Substitutions in a minibinder against a bacterial response regulator

The target is a two-component system response regulator from Bacteria candidate phyla, possibly a single domain of it.

Target sequence: MIATEVKILVVEDENIVAMDIKCMLMKLGYDVLGVVSNGEHAVKQAEIMSPDLILMDIIIKGSIDGIEAACRIRTKFKIPIIFLTAHSDQKTRQRAKMAEPNGYLLKPFHEAELDQVIKLSLGPKAN

Starting binder sequence: MNSSEEEDELIEAIYALVEALLENPDKFEEFIKELESEFSPGEIELFLQFYKYRKEKNKRLNQ

Modelled complex:
Amino acid sequence: MIATEVKILVVEDENIVAMDIKCMLMKLGYDVLGVVSNGEHAVKQAEIMSPDLILMDIIIKGSIDGIEAACRIRTKFKIPIIFLTAHSDQKTRQRAKMAEPNGYLLKPFHEAELDQVIKLSLGPKAN
Amino acid sequence: MNSSEEEDELIEAIYALVEALLENPDKFEEFIKELESEFSPGEIELFLQFYKYRKEKNKRLNQ
């Protein structure tokens, strides 16, 4: 039986951080479908690529932030979303909660922590 | 084959080289001299940016 690779979309606007995340994911055996740097593009690429999961930085440049992007994606699709955050105040946490994300990761994080949150967010494998 | 695949190969190479240097920081100067013989100035700049980032990341992870 051939296992299907989990397909992940990464939303991060800092190139070096995106490189680090992409490399961690590839080392863990995930298929990185792409890296996008703004919220509007994230919404569009989620529709086009149909990822199994999205890693979404809360703070990204552009007309909409990661929380707004997540809300728009959740309205249309059932794609698990994990927020990436550096430090968040209570207002930001409340905004993120309304997007109903499947998990959070506080930057910086280890590969093992990333892997664990992804697996928990995907839940049991489909039969 | 395509530019996305070539970019991924470069990124993976830089990641591996930075990992090796982080494990052997005393060899920084020797390592850089070897890089200069194999990589373009732009690729070396990317390597140095990533190395700096990874040092800061490891520091914050209390490594």
């Amino acid at each position: 039986m051939i296992a299907t690779e989990v397909k992940i979309l990464v939303v991060e606007d800092e190139n070096i951080v995106a490189m680090d995340i992409k490399c961690m994911l590839m080392k863990l055996g995930y298929d990185v479908l792409g890296v996008v740097s703004n919220g509007e593009h994230a919404v569009k690429q989620a529709e086009i690529m149909s990822p199994d999961l999205i890693l979404m930085d809360i703070i990204i440049k552009g007309s909409i932030d990661g929380i707004e992007a997540a809300c728009r994606i959740r309205t249309k699709f059932k794609i698990p979303i994990i927020f990436l955050t550096a430090h968040s105040d209570q207002k930001t946490r409340q905004r993120a909660k309304m997007a109903e994300p499947n998990g959070y990761l506080l930057k910086p994080f280890h590969e093992a922590e990333l892997d664990q949150v992804i697996k928990l967010s995907l839940g049991p494998k489909a039969n | 084959m395509n530019s996305s695949e070539e970019e991924d190969e470069l990124i993976e190479a830089i990641y591996a080289l930075v990992e090796a240097l982080l494990e052997n920081p005393d060899k920084f100067e020797e390592f850089i001299k070897e890089l200069e013989s194999e990589f373009s100035p732009g690729e070396i700049e990317l390597f140095l940016q990533f190395y700096k980032y990874r040092k800061e990341k490891n520091k914050r992870l209390n490594q």

All structures and binding effects described here come from computation rather than measurement.

The first mutant combines E19D, Q49K and L61N. In the starting binder, Glu19 has no steady target contact, Gln49 touches target Ile16, and Leu61 rests against the target loop of Pro108, Phe109 and His110. With these substitutions, predicted affinity falls sharply, and the starting design remains the parent sequence. Asp19 forms a salt bridge with target Lys27 and Lys49 still touches Ile16, but Asn61 reaches only His110. Binder Lys57 gains contact with His110, while binder Tyr53 loses its hydrogen bond to target Asp20. Weaker loop packing may contribute, although the effects are not separated here.

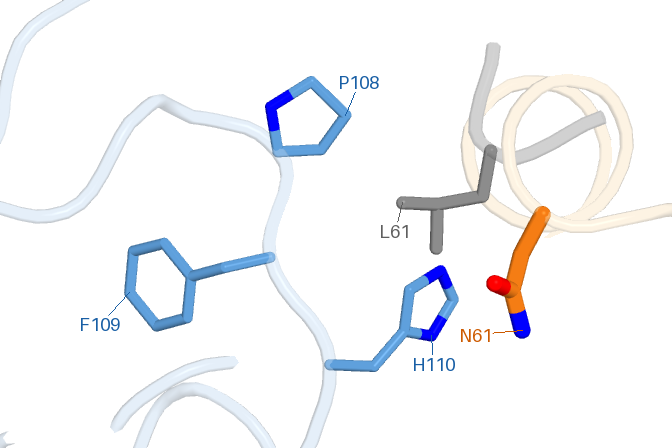
L61N beside target Pro108, Phe109 and His110, with the old side chain in gray, the new one in orange and target residues in blue. Only one of the repeated predictions is pictured each time, with dashes for its possible hydrogen bonds; the text goes by what most predictions agree on, which may be fewer bonds.

The next mutant carries E12D, K57F and R60H. Binder Glu12 touches target Met26, Lys57 forms a salt bridge with target Asp20, and both Lys57 and Arg60 contact target Pro108. The predicted result is a large setback. No reliable binding arrangement emerges, so new contacts cannot be assigned. Removing the positive charge beside Asp20 is one plausible cause.

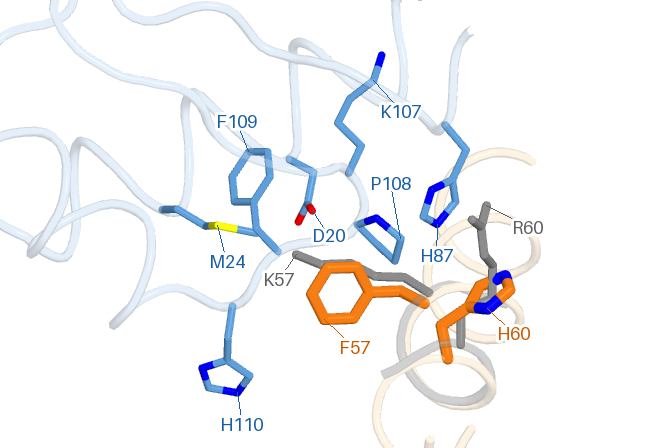
K57F and R60H with target Asp20 and the loop from Lys107 to His110.

Y53K replaces a helix 3 tyrosine that lies against target Ile16, Val17 and Asp20 and hydrogen bonds to Asp20. By the model's reckoning, this mutant is a far weaker binder than the parent sequence. Its position on the target becomes uncertain. Lysine could in principle pair with Asp20, but a flexible, charged chain probably cannot replace a broad ring that covers nonpolar surface while presenting a hydroxyl to the acid.

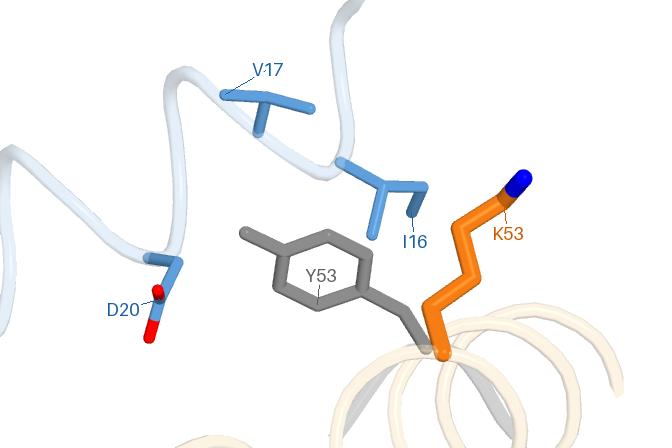
Y53K laid onto the earlier design's pose, with target Ile16, Val17 and Asp20.

N2A alters a residue in the binder's N-terminal loop that makes no lasting contact with the target. With N2A, the predicted association seems to hold, and the parent sequence is kept. Ala2 also stays clear of the target, which likely explains the indifference.

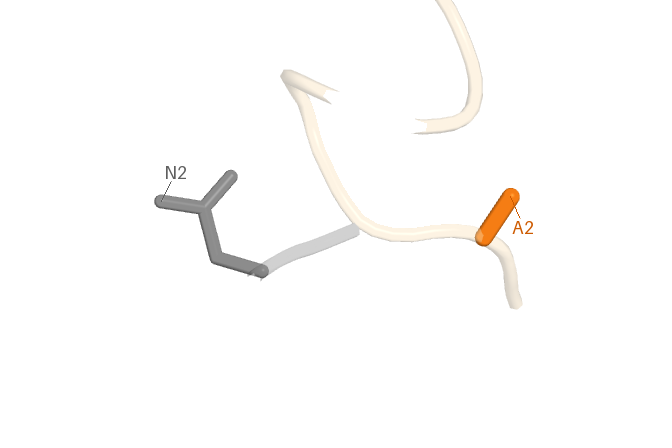
N2A, with the old binder laid onto the new pose and no target residue close enough to draw.

I11H changes a helix 1 isoleucine that nestles against target Met19 and Cys23. The substitution can be thought of as an upgrade to predicted binding, and the mutant becomes the parent sequence. His11 keeps the Met19 contact but gives up Cys23. Histidine offers a flat ring with polar nitrogens, yet no new interaction appears, so the contacts do not explain the gain.

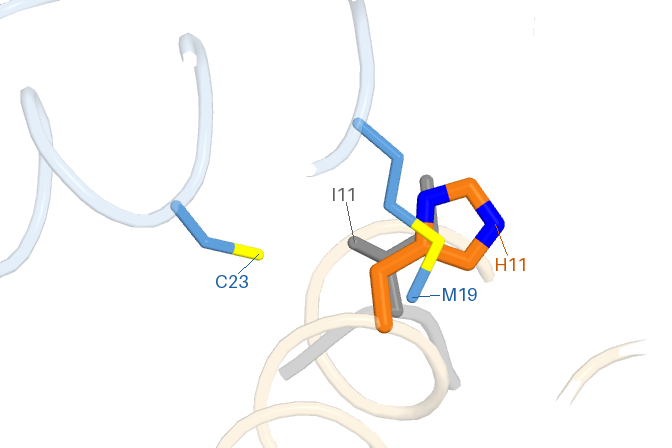
I11H with target Met19 and Cys23.

H11Y, Y15I and L46V are then introduced together. Binder His11 and Leu46 both touch target Met19, while Tyr15 covers target Cys23 and Met24 and hydrogen bonds to target Glu111. When the binder is modified in this way, its computed affinity drops steeply. Tyr11 and Val46 still reach Met19, but Ile15 contacts Met19 and Cys23, abandoning Met24 and Glu111. The contact of binder Glu12 with target Met26 and the hydrogen bond from binder Tyr53 to target Asp20 also disappear. The shorter, branched residues at 15 and 46 may fit poorly, though no single substitution can be blamed.

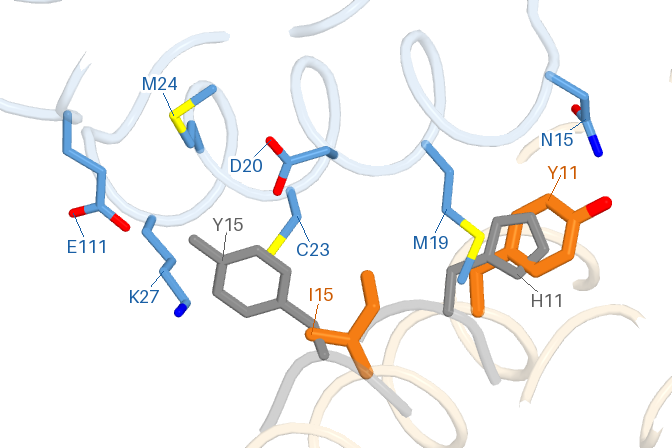
Y15I and H11Y with target residues including Met19, Cys23, Met24 and Glu111.

Another mutant brings together D8N, E12M and Y15F on helix 1. Binder Asp8 forms a salt bridge with target Lys22, Glu12 touches target Met26, and Tyr15 contacts target Cys23, Met24 and Glu111. In summary, the prediction is an improvement, and all three substitutions enter the parent sequence. Asn8 hydrogen bonds to Lys22 and touches Met26, Met12 spreads across Cys23, Met26 and target Lys27, and Phe15 retains Cys23 and Met24 without the bond to Glu111. In addition, binder His11 now touches and hydrogen bonds to Lys22, and binder Arg54 pairs with target Asp20. Methionine plausibly suits this sulfur-rich, nonpolar patch better than glutamate, but its contribution is not isolated.

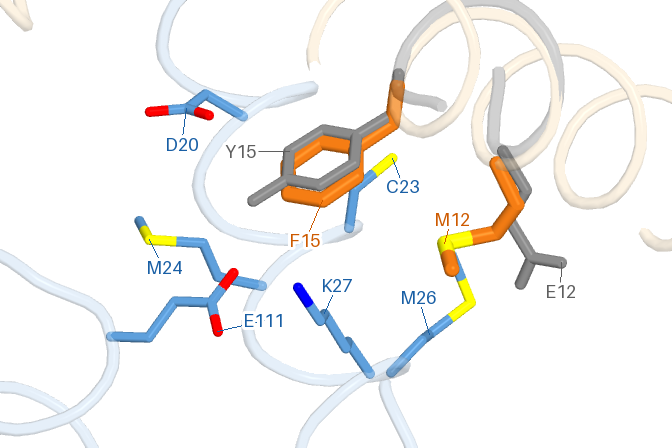
Y15F and E12M with target residues including Cys23, Met24, Met26, Lys27 and Glu111.

M1Q, K33S and N58E affect the binder's N-terminus, helix 2 and helix 3, respectively, and none of the original residues steadily touches the target. The model rates this mutant about as good a binder as the parent sequence, which is retained. The replacements make no stable contacts either, so the shifts in charge probably go unnoticed at the interface.

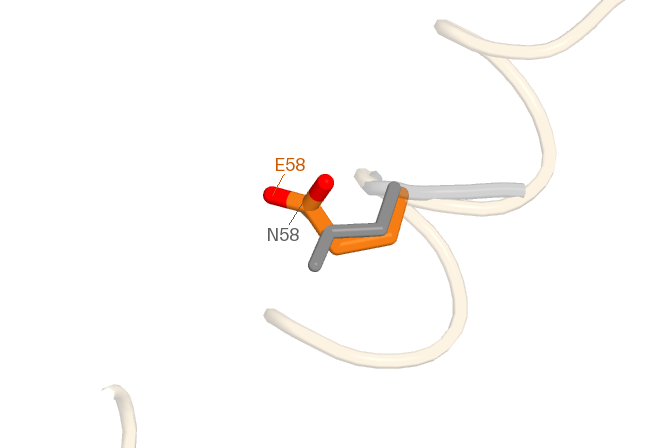
N58E, with no target residue close enough to draw.

The combination E19I, F50P and R60N follows. Binder Glu19 now forms a salt bridge with target Lys27 while sitting near the like charge of target Glu111; Phe50 lies against target Met19 and Asp20, and Arg60 against target Pro108. With these substitutions, the modelled association seems to deteriorate severely. The mutant cannot be placed on the target with confidence. Proline removes the aromatic ring and lacks the backbone NH needed within a helix, so distortion of helix 3 is a reasonable suspicion, although the other substitutions may also count.

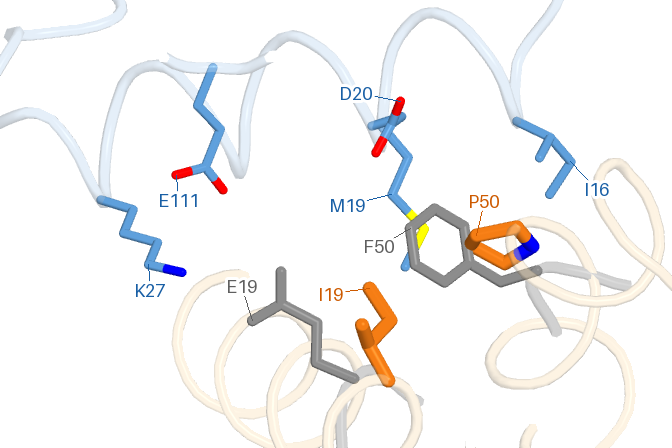
F50P and E19I laid onto the earlier design's pose, with target Ile16, Met19, Asp20, Lys27 and Glu111.

M1Q is also tested alone, at a terminal position with no persistent target contact. It is best regarded as neutral for predicted binding and is not carried forward. Gln1 remains unengaged, consistent with a chain end that lies outside the interface.

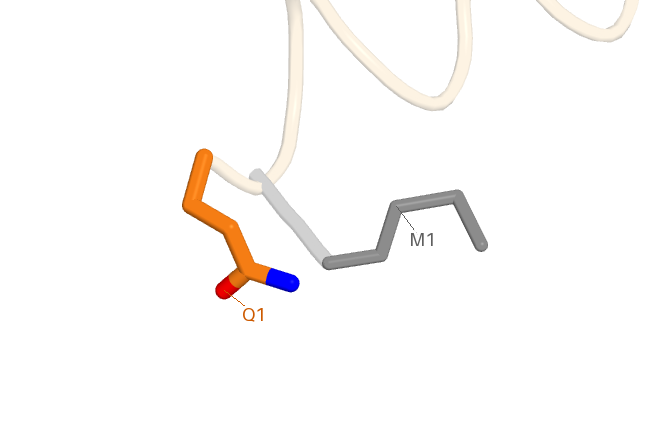
M1Q, with the old binder laid onto the new pose and no target residue near enough to show.

A further mutant joins M1Q and N2A with F15Y. Of the original residues, only binder Phe15 engages the target, at Cys23 and Met24. Through these modifications, predicted affinity holds steady, and the parent sequence stands. Tyr15 keeps the same packing and restores the hydrogen bond to target Glu111. The ring therefore seems to matter more than the hydroxyl, whose bond may merely replace one to water. This also suggests that the earlier three-substitution gain owes more to D8N, E12M or both than to Y15F.

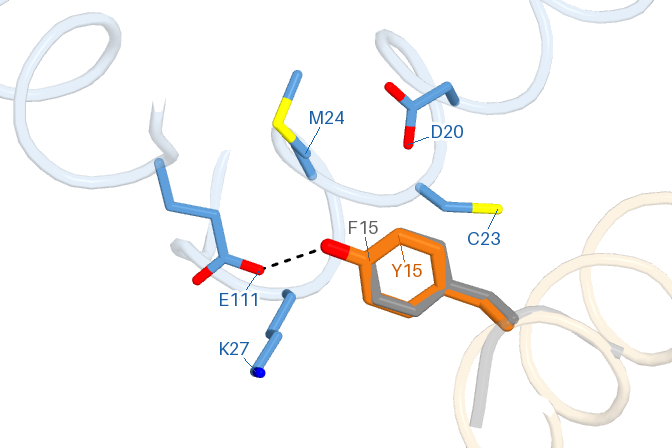
F15Y with target residues including Cys23, Met24 and Glu111.

F15M, E19M and L61E remove, in turn, the binder's ring on target Cys23 and Met24, its acid paired with target Lys27, and its leucine on target Pro108, Phe109 and His110. Overall, the computed effect is a major setback. Met15 touches only Cys23, Met19 of the binder has no steady partner, and Glu61 touches and hydrogen bonds to His110 alone. Binder Lys57 picks up His110, but binder Tyr53 loses its bond to target Asp20. The new polar interaction apparently cannot offset the combined loss of packing and charge pairing.

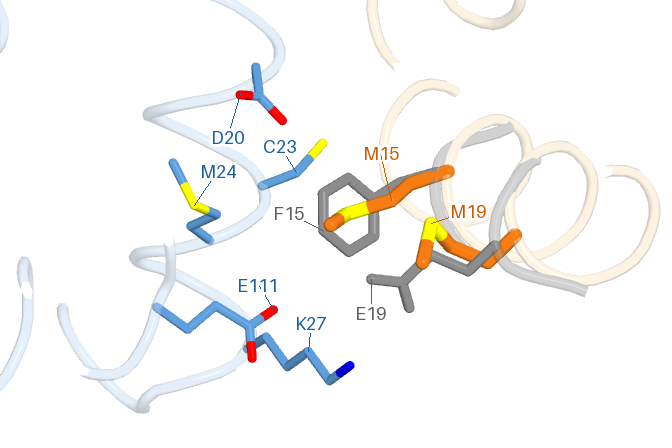
F15M and E19M with target residues including Cys23, Met24, Lys27 and Glu111.

The next set is F15W, F50I and R60E. Binder Phe15 sits on target Cys23 and Met24, Phe50 on target Met19 and Asp20, and Arg60 on target Pro108. By the model's estimate, the mutant binds more weakly than the parent sequence. Trp15 adds contact with target Lys27 and a hydrogen bond to Asp20, whereas Ile50 trades Asp20 for target Ile16 and Glu60 only grazes Pro108. Binder Tyr53 again loses its bond to Asp20. Any benefit of the larger ring may be outweighed by losses along helix 3, so tryptophan itself cannot be judged.

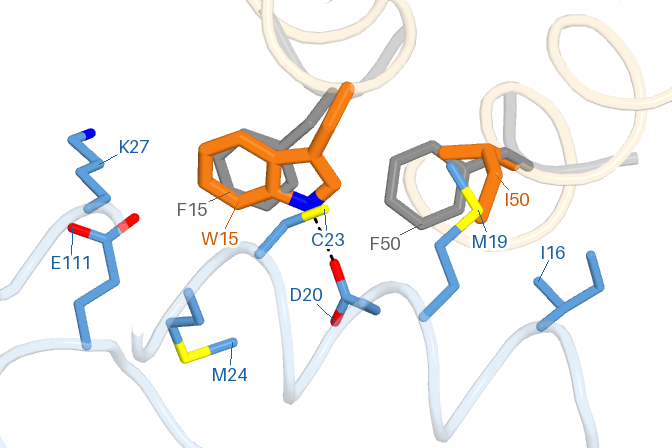
F15W and F50I with target residues including Ile16, Met19, Asp20, Cys23, Met24 and Lys27.

L61A shortens the binder leucine that meets target Pro108, Phe109 and His110. With L61A, the association is predicted to deteriorate. Ala61 reaches only His110, and although binder Lys57 also gains that contact, the hydrogen bond between binder Tyr53 and target Asp20 is lost. Leucine's nonpolar bulk probably anchors this end of helix 3 on the loop and may help hold Tyr53 in place.

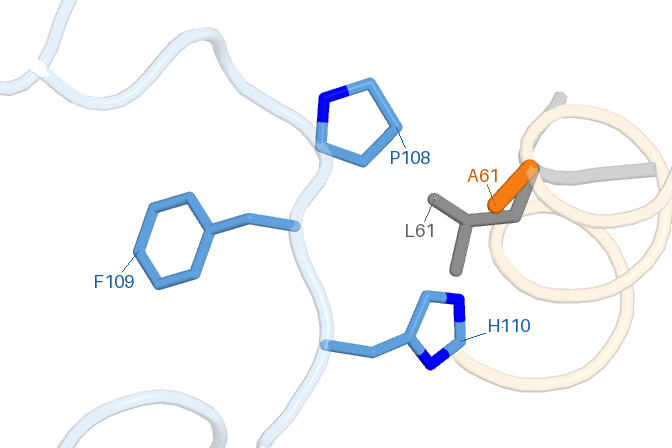
L61A with target Pro108, Phe109 and His110.

A16N changes a helix 1 alanine that has no regular target partner. It can be considered a neutral substitution for modelled binding and is not adopted. Asn16 finds no partner either, and a new contact between binder Asn8 and target Lys22 brings no evident benefit.

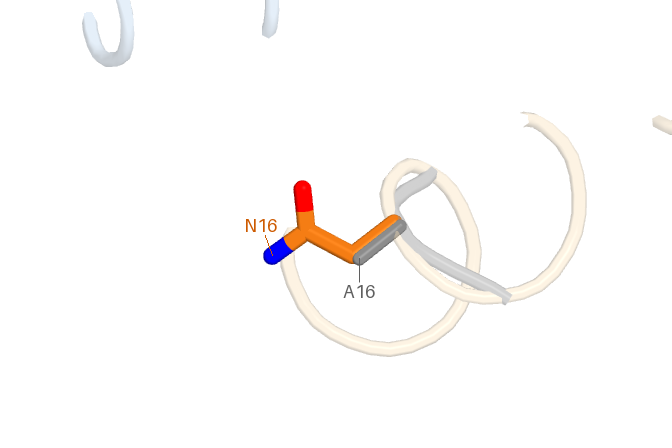
A16N, with no target residue within drawing range.

Q49I, R54L and K57R all lie on helix 3. Binder Gln49 touches target Ile16, and Arg54 and Lys57 both form salt bridges with target Asp20; Lys57 also contacts target Pro108 and hydrogen bonds to the backbone of target Phe109. With the binder so modified, its expected affinity falls. Ile49 keeps Ile16, Leu54 scarcely reaches Asp20, and Arg57 retains Asp20 and Pro108 but not the backbone bond. Reduced positive charge near Asp20 or a poorer fit of arginine against the loop could be responsible.

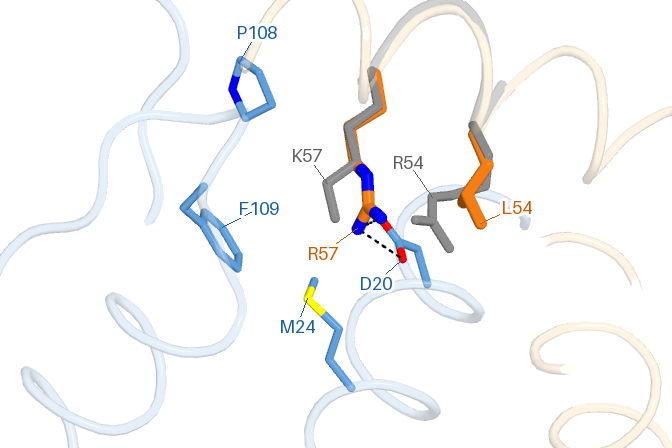
K57R and R54L with target Asp20, Met24, Pro108 and Phe109.

N8R, H11F and F50Q are tested as a group. Binder Asn8 and His11 hydrogen bond to target Lys22 and touch target Met26 and Met19, respectively, while Phe50 contacts target Met19 and Asp20. The prediction amounts to a severe setback. No dependable complex is obtained, leaving only chemical inference: Arg8 may repel Lys22, Phe11 cannot hydrogen bond to it, and Gln50 puts a polar group where a ring covered Met19.

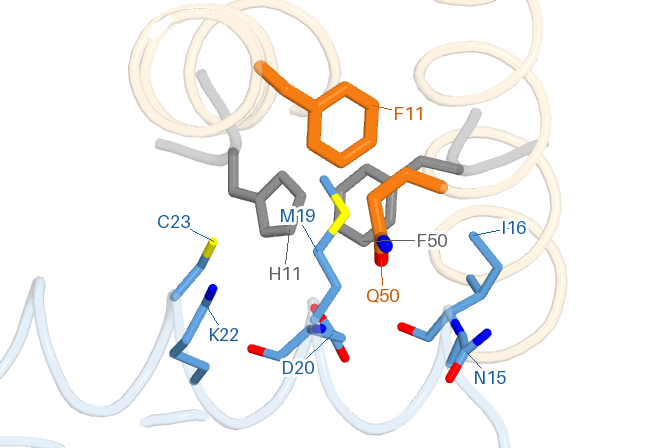
H11F and F50Q laid onto the earlier design's pose, with target residues including Met19, Asp20 and Lys22.

N58E on its own alters a helix 3 residue without steady target contact. According to the model, this mutant binds about as well as the parent sequence, which stays in place. Glu58 does not engage the target, but the salt bridge from binder Arg54 to target Asp20 disappears. That bridge thus seems dispensable, perhaps because binder Lys57 already pairs with the same acid.

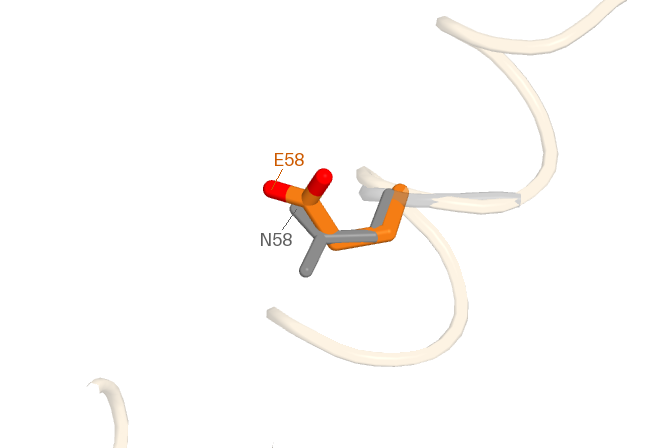
N58E as a single substitution, with no target residue close enough to draw.

L61N on its own replaces the binder leucine lying against target Pro108, Phe109 and His110. With L61N, the computed association seems to weaken, and the parent sequence is unchanged. Asn61 keeps only His110, and binder Tyr53 loses its hydrogen bond to target Asp20, as in every mutant lacking Leu61. Asparagine is close to leucine in size but polar, so nonpolar character likely matters here as well as reach.

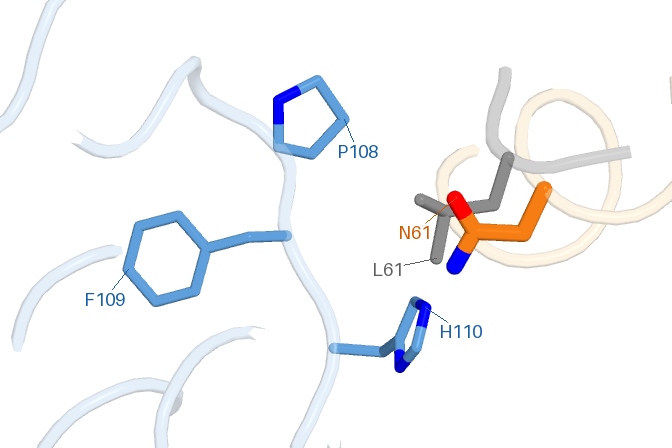
L61N as a single substitution, with target Pro108, Phe109 and His110.

The best design overall carries D8N, I11H, E12M and Y15F. It is predicted to bind far better than the starting binder, with a confidently modelled interface.

Final binder sequence: MNSSEEENELHMAIFALVEALLENPDKFEEFIKELESEFSPGEIELFLQFYKYRKEKNKRLNQ

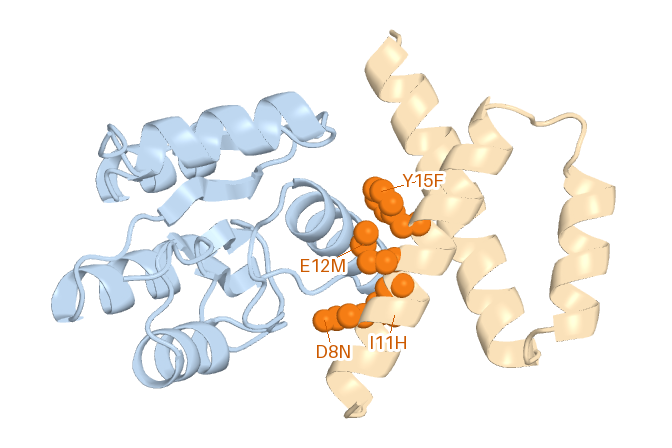
The whole final complex, with the target in pale blue, the binder in pale orange and side chains that differ from the start as orange spheres.

The predictions favor a binder that covers the target's nonpolar helical surface while supplying polar partners for Asp20 and Lys22. On helix 1, they favor histidine over isoleucine at position 11, and neutral Asn8 with nonpolar Met12, tested only together, near target Lys22, Cys23 and Met26. Phenylalanine and tyrosine serve equally at position 15, over target Cys23 and Met24. Binder Ile14 and Leu46 add nonpolar contact with target Met19.

On helix 3, the clearest preferences are Tyr53, against target Ile16, Val17 and Asp20, and Leu61, against the target loop from Pro108 to His110. The predictions also favor keeping the Phe50 ring over Met19, the Lys57 charge beside Asp20 and the length of Arg60 against Pro108, although that evidence comes from combined substitutions. They disfavor lysine at 53 and small or polar residues at 61 and, less certainly, nonaromatic residues at 15 and 50 or a positive charge facing Lys22. The substitutions tried at binder positions 1, 2, 16, 33 and 58 offer no predicted gain, and an added hydrogen bond or salt bridge does not appear to make up for lost packing.